User: The target is a hemerythrin domain-containing protein from a Gammaproteobacteria bacterium.

Target sequence: MSVSEFFSAQHRACDRVFEQLEEAVSRDGWPQADALYTRLCQDTLQHFSNEEEGLFPLFEEKTGMQAGPTQVMRGEHVELRELLQRMGDAIQARDRDEVLGTAETFFLFLQQHNVKEEQVLYPMADQALQGSLQELSARVPGFPSSDQA

Starting minibinder: MSLREALEEIVEFFPEEFRKEARKILEENKTDEELEEGFKKILDKMDEVQGEFFIEVVAEMLQ

None of these binders has been made or tested, so all structures and binding effects are predictions. What happens in the first round, with the binder edits Glu9→Arg and Phe53→Tyr?

Expert: The pair is predicted to weaken binding greatly. Phe53, on binder helix 4, nestles among the target's Pro69, Val72, Met73, Lys116 and Val120. Tyrosine keeps only Lys116 and Val120, perhaps because its hydroxyl suits this greasy patch poorly. On helix 1, Glu9 grazes target Met65, while arginine finds no lasting partner. Binder Glu12 and Phe13 also lose hold of target Gln127.

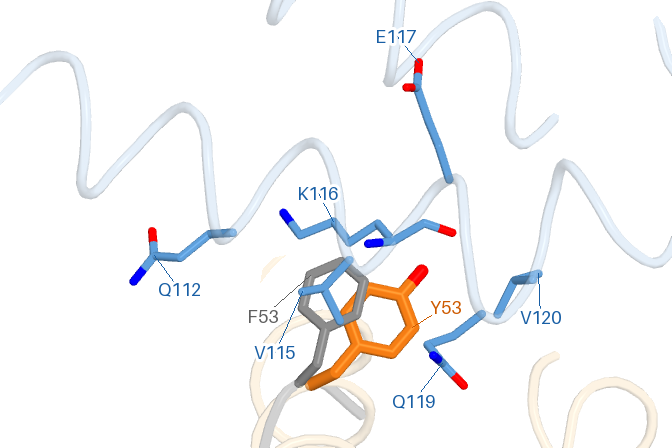
Phe53→Tyr near target Lys116 and Val120, with the old binder overlaid on the new pose, the old side chain gray, the new one orange and the target's residues blue. These views use one predicted model apiece and draw its polar contacts as dashes; only those that persist from model to model count as bonds in the text.

User: What about Glu56→Lys with Met61→Gln?

Expert: This variant is inferior by the score, so the starting design remains the current lead. Both edits lie on helix 4. Glu56 forms a salt bridge with target Lys116, though it also sits near the target's negative Glu76. Lysine replaces that bridge with a likely repulsion from Lys116. Position 61 keeps its backbone hydrogen bond to target Ala67, which needs no particular side chain, while binder Glu60 leaves target Gly68.

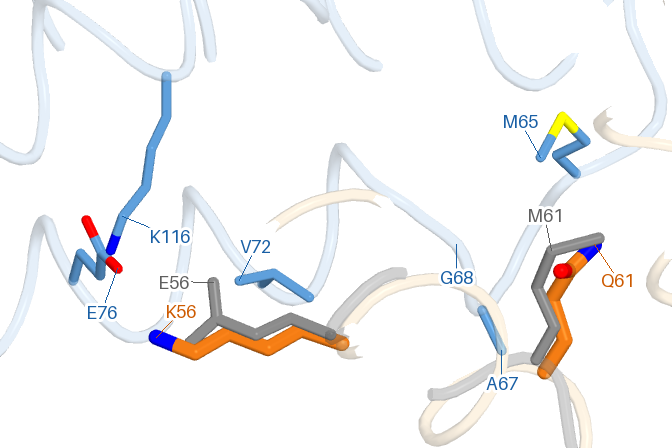
Glu56→Lys and Met61→Gln, with target Ala67, Glu76 and Lys116.

User: How do Phe13→Arg and Glu56→Leu fare?

Expert: They are far inferior by the score, and the variant cannot be placed reliably on the target. In the current lead, Phe13 on helix 1 rests against target Met65, Met124, Gln127 and Ala128. Arginine would bring a charge into that largely nonpolar patch, and leucine at 56 cannot form the salt bridge. Either could be responsible.

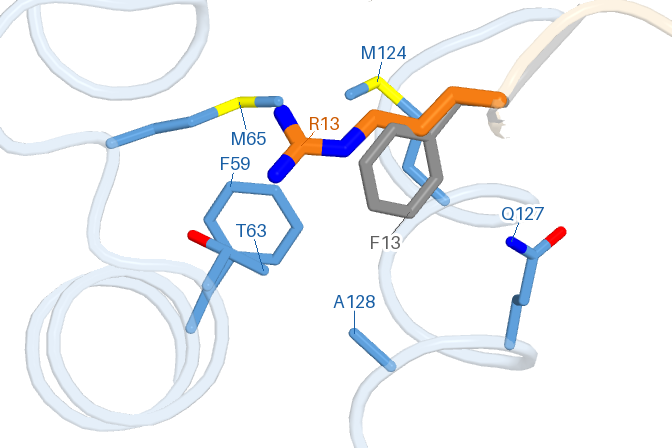
Phe13→Arg overlaid on the current lead's pose, beside target Met65, Met124 and Gln127.

User: And Glu9→Arg with Val57→Thr?

Expert: Binding is predicted to weaken sharply. Threonine on helix 4 touches target Gly68 and Pro69 just as valine does, and Arg9 gains a hydrogen bond to the backbone of target Gly64. The losses lie elsewhere: binder Arg19 and Gln50 give up their hydrogen bonds to target Gln127 and Gln119, respectively. Contacts at the edited positions do not explain the drop.

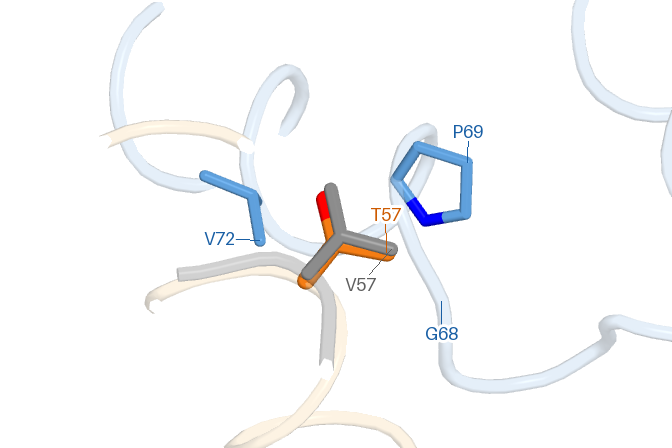
Val57→Thr beside target Gly68, Pro69 and Val72.

User: What comes of Phe53→Gln and Glu56→Trp?

Expert: By the score, the result is far inferior, with no dependable binding arrangement. Glutamine puts a polar amide where the phenyl ring meets the target's hydrophobic side chains, and tryptophan replaces the partner of target Lys116 with a bulky, neutral ring. Packing and charge pairing plausibly suffer together.

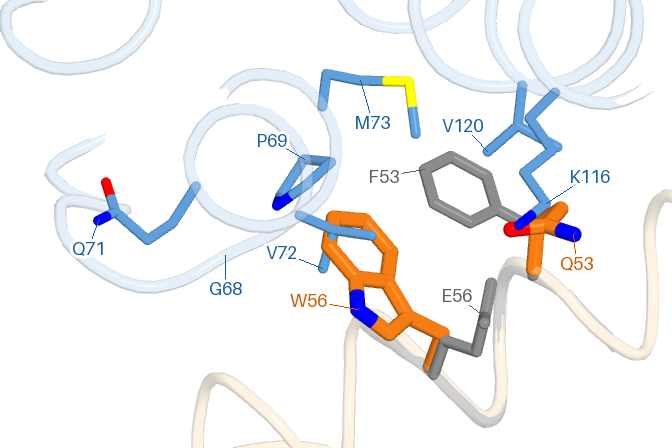
Phe53→Gln and Glu56→Trp superimposed on the current lead's pose, near target Val72, Met73 and Lys116.

User: What do Glu12→Asn and Glu60→Ile do?

Expert: Predicted binding is essentially unchanged, and the current lead stays. Position 12, on helix 1, bonds to target Gln127 through its backbone, so asparagine can do the same. On helix 4, Glu60 lies against target Ala67, Gly68, Gln71 and Val72, of which isoleucine retains Ala67 and Val72. Binder Gln50 gains packing against target Gln119, while binder Met61 loses its backbone bond. Neither glutamate side chain seems essential.

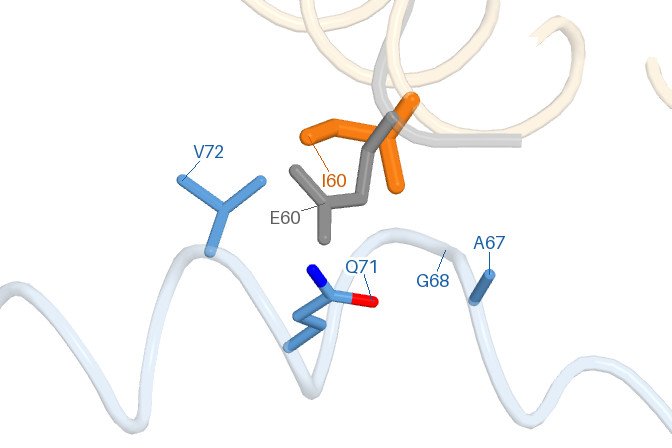
Glu60→Ile with target Ala67, Gly68, Gln71 and Val72.

User: How about Gly38→Ala and Val57→Ser?

Expert: These edits are predicted to strengthen binding, and both carry forward into the current lead. Position 38, on helix 3, has no sustained contact with the target before or after, although alanine generally stabilizes a helix relative to glycine. The smaller Ser57 keeps target Pro69 and releases Gly68. Binder Glu12, Arg19 and Gln50 all lose hydrogen bonds to the target, so the contacts offer no clear reason for the gain. A steadier helix or an easier fit at 57 might contribute.

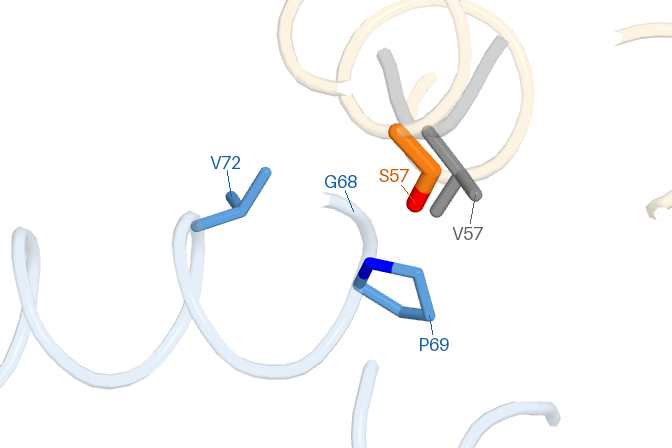
Val57→Ser next to target Gly68, Pro69 and Val72.

User: From that design, what follows Arg19→His and Glu56→Lys?

Expert: A large weakening of binding is predicted. Arg19, on helix 2, only brushes target Gln127 by now, and histidine makes no persistent contact. Glu56 leans on target Val72 and pairs with Lys116, whereas lysine merely skims target Met124. Binder Glu60 also loses target Gln71. The charge reversal is the likelier cause, though it is not isolated.

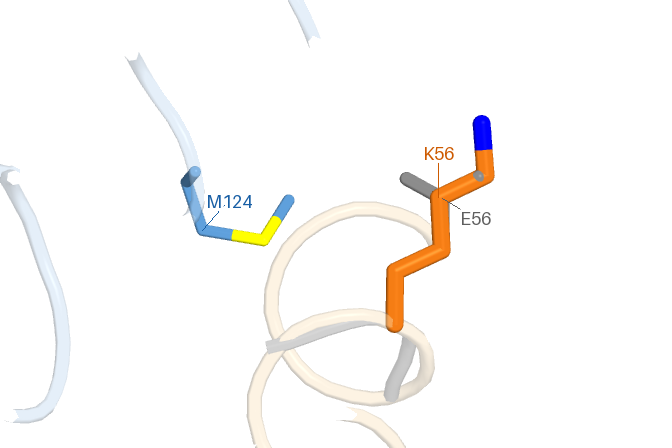
Glu56→Lys and target Met124, with the old binder overlaid on the new pose.

User: Where do Asp47→Ser and Met61→Leu leave the design?

Expert: Far inferior by the score. Asp47, in a binder loop, lightly touches target Gln119, and Met61 has glancing contacts with target Met65, Ala67 and Gly68. Neither replacement stays in touch with the target. The binder also shifts, parting its Phe13 from target Gln127 and its Glu60 from target Val72. Light peripheral contacts may therefore help set its orientation.

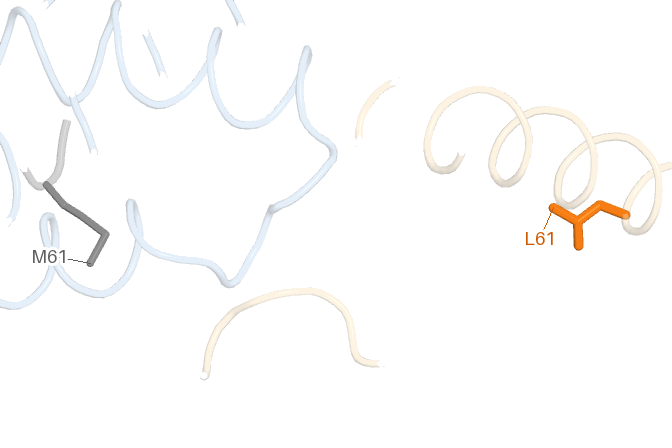
Met61→Leu, with the old binder overlaid on the new pose and no target residue near enough to draw.

User: What about Glu9→Arg with Ser57→Thr?

Expert: This combination is predicted to weaken binding. Arg9 again trades a faint touch on target Met65 for a bond to the Gly64 backbone, and Thr57 reaches target Gly68 as well as Pro69. Binder Gln50 regains its bond to target Gln119, and binder Met61 settles against target Met65. These added contacts leave the decline unexplained.

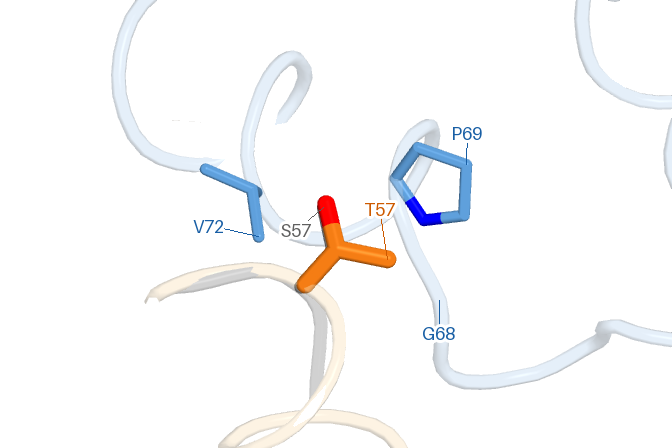
Ser57→Thr alongside target Gly68, Pro69 and Val72.

User: How does the round with Phe54→Asn and Glu56→Asp go?

Expert: The variant is greatly inferior by the score, and its position on the target is uncertain. Phe54, on helix 4, covers target Val120 in the current lead, a job that small, polar asparagine probably does poorly. Aspartate preserves the charge at 56 but is a carbon shorter, and may struggle to reach target Lys116.

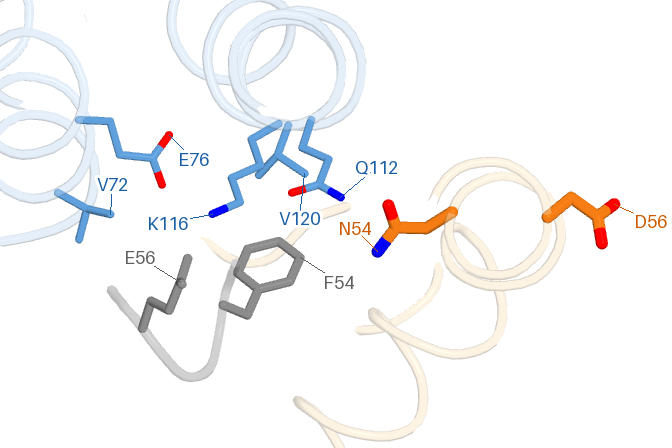
Phe54→Asn and Glu56→Asp placed on the current lead's pose, near target Glu76, Lys116 and Val120.

User: And Asp47→Ser together with Gln50→Phe?

Expert: They are predicted to weaken binding severely, and no trustworthy complex emerges. Gln50, on helix 4, sits against target Val120. Phenylalanine is more hydrophobic, but its rigid ring may not fit there, and it has no amide for hydrogen bonding. Ser47 also appears in an earlier losing pair, so it could share the blame.

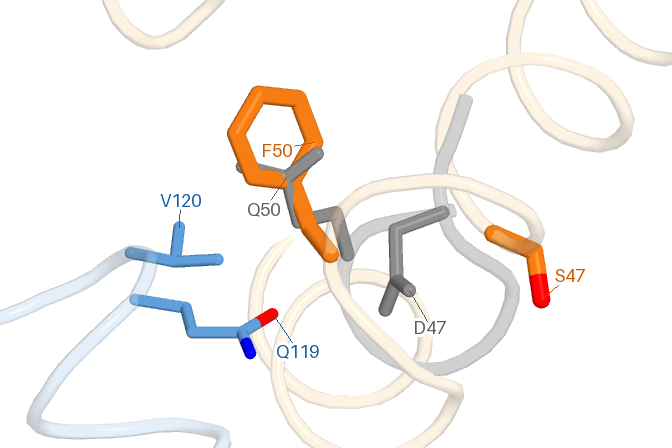
Asp47→Ser and Gln50→Phe overlaid on the current lead's pose, by target Gln119 and Val120.

User: What is the effect of Phe53→Gln and Ser57→Ile?

Expert: The score rates this pair far inferior. With no reliable placement, the explanation rests on the old contacts. Glutamine again takes hydrophobic surface away from position 53, while isoleucine adds branched bulk where serine meets target Pro69, possibly crowding it.

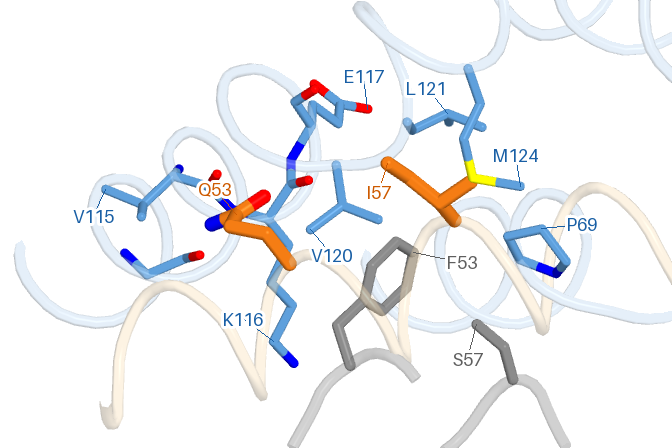
Phe53→Gln and Ser57→Ile set onto the current lead's pose, with target Pro69, Lys116 and Val120.

User: How do Phe13→His and Phe54→Tyr compare with the current lead?

Expert: Predicted binding is much weaker, and the binder has no well-defined seat. Both edits keep an aromatic ring but add polarity, at 13 where phenylalanine meets target Met65, Met124 and Gln127, and at 54 where it meets target Val120. Aromatic character alone seems insufficient at one or both positions.

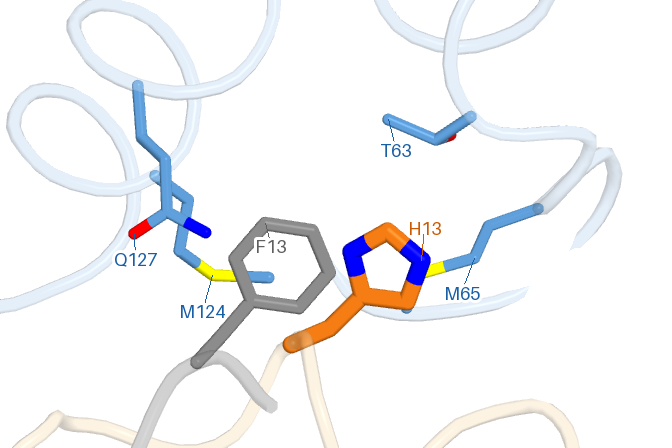
Phe13→His superimposed on the current lead's pose, near target Met65, Met124 and Gln127.

User: What happens with Ser57→Gln and Glu60→Asp?

Expert: This design is inferior by the score, and by a wide margin. Its contacts cannot be assigned with confidence. Glutamine may be too long for the space beside target Pro69. Aspartate, less favorable in helices than glutamate, would also draw the charge closer to the backbone where Glu60 meets target Gly68, Gln71 and Val72.

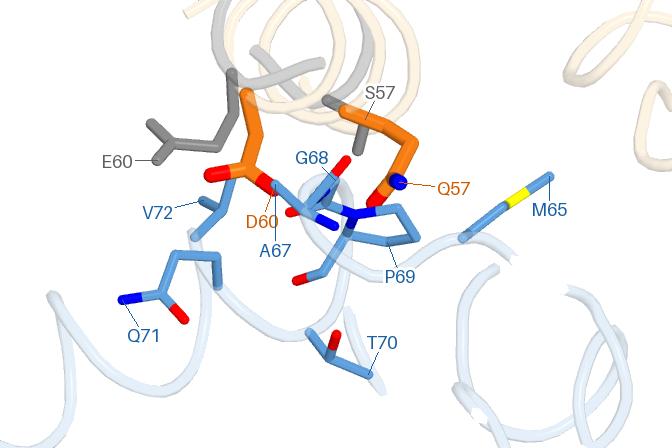
Ser57→Gln and Glu60→Asp placed on the current lead's pose, by target Gly68, Pro69, Gln71 and Val72.

User: And Phe13→Met with Asp47→Asn?

Expert: Together they are predicted to weaken binding greatly, leaving no convincing docked structure. Methionine is hydrophobic, but may not reproduce the broad face that Phe13 offers target Met65 and Met124. Asparagine removes a charge from the loop near target Gln119. Their effects cannot be separated.

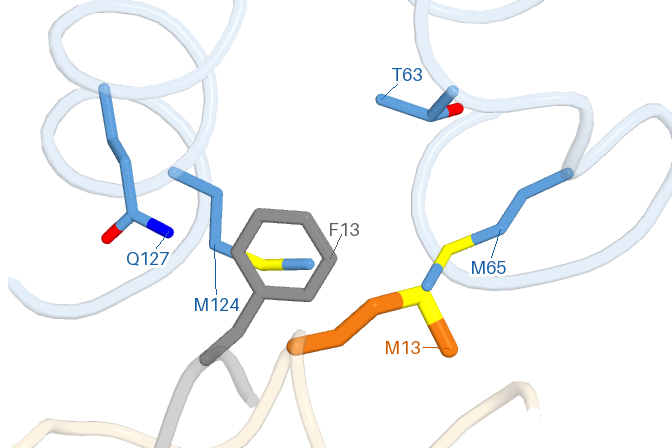
Phe13→Met overlaid on the current lead's pose, beside target Thr63, Met65, Met124 and Gln127.

User: What do Phe53→Met and Glu60→Ala give?

Expert: A design that is superior by the score and becomes the current lead. Met53 keeps the ring's contacts with target Pro69, Val72, Met73, Lys116 and Val120, suggesting that a flexible nonpolar chain suits this patch. Ala60 retains only target Gly68, losing Gln71 and Val72, but favors a helix. Binder Glu12 and Gln50 recover their hydrogen bonds to target Gln127 and Gln119, and binder Met61 rests on target Met65. The gain could come from either edit or both.

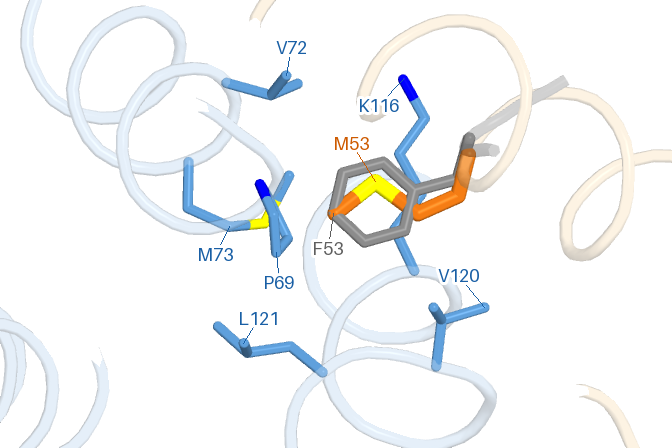
Phe53→Met among target Pro69, Val72, Met73, Lys116 and Val120.

User: Which design is best overall, and what does this target want from a binder?

Expert: The current lead, carrying Gly38→Ala, Phe53→Met, Val57→Ser and Glu60→Ala, is best. It is superior to the start by the score, and its interface is confidently predicted.

Final sequence: MSLREALEEIVEFFPEEFRKEARKILEENKTDEELEEAFKKILDKMDEVQGEMFIESVAAMLQ

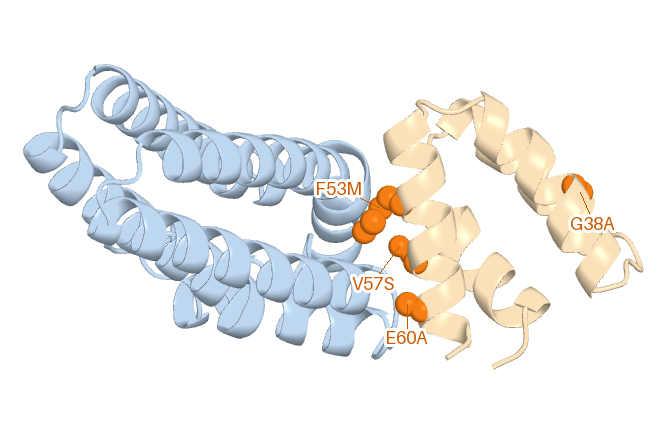
The final complex, with the target pale blue, the binder pale orange and side chains that differ from the start as orange spheres.

The predictions favor a mostly hydrophobic interface carried by binder helix 4 and by Phe13 on helix 1, although paired edits make each position's preference an inference. Position 53 does best with methionine or phenylalanine against target Pro69, Val72, Met73 and Val120. Phenylalanine is favored at 13, facing target Met65 and Met124, and at 54, facing target Val120.

Around that core, the predictions favor binder Glu56 paired with target Lys116, Gln50 bonded to the backbone of target Gln119, and Asp47 and Met61 retained at the edges. Small residues suit 57 and 60, opposite target Gly68 and Pro69, and alanine suits 38, away from the interface. They argue against added polarity at 13, 53 or 54, replacing Glu56, long side chains at 57, and arginine at 9.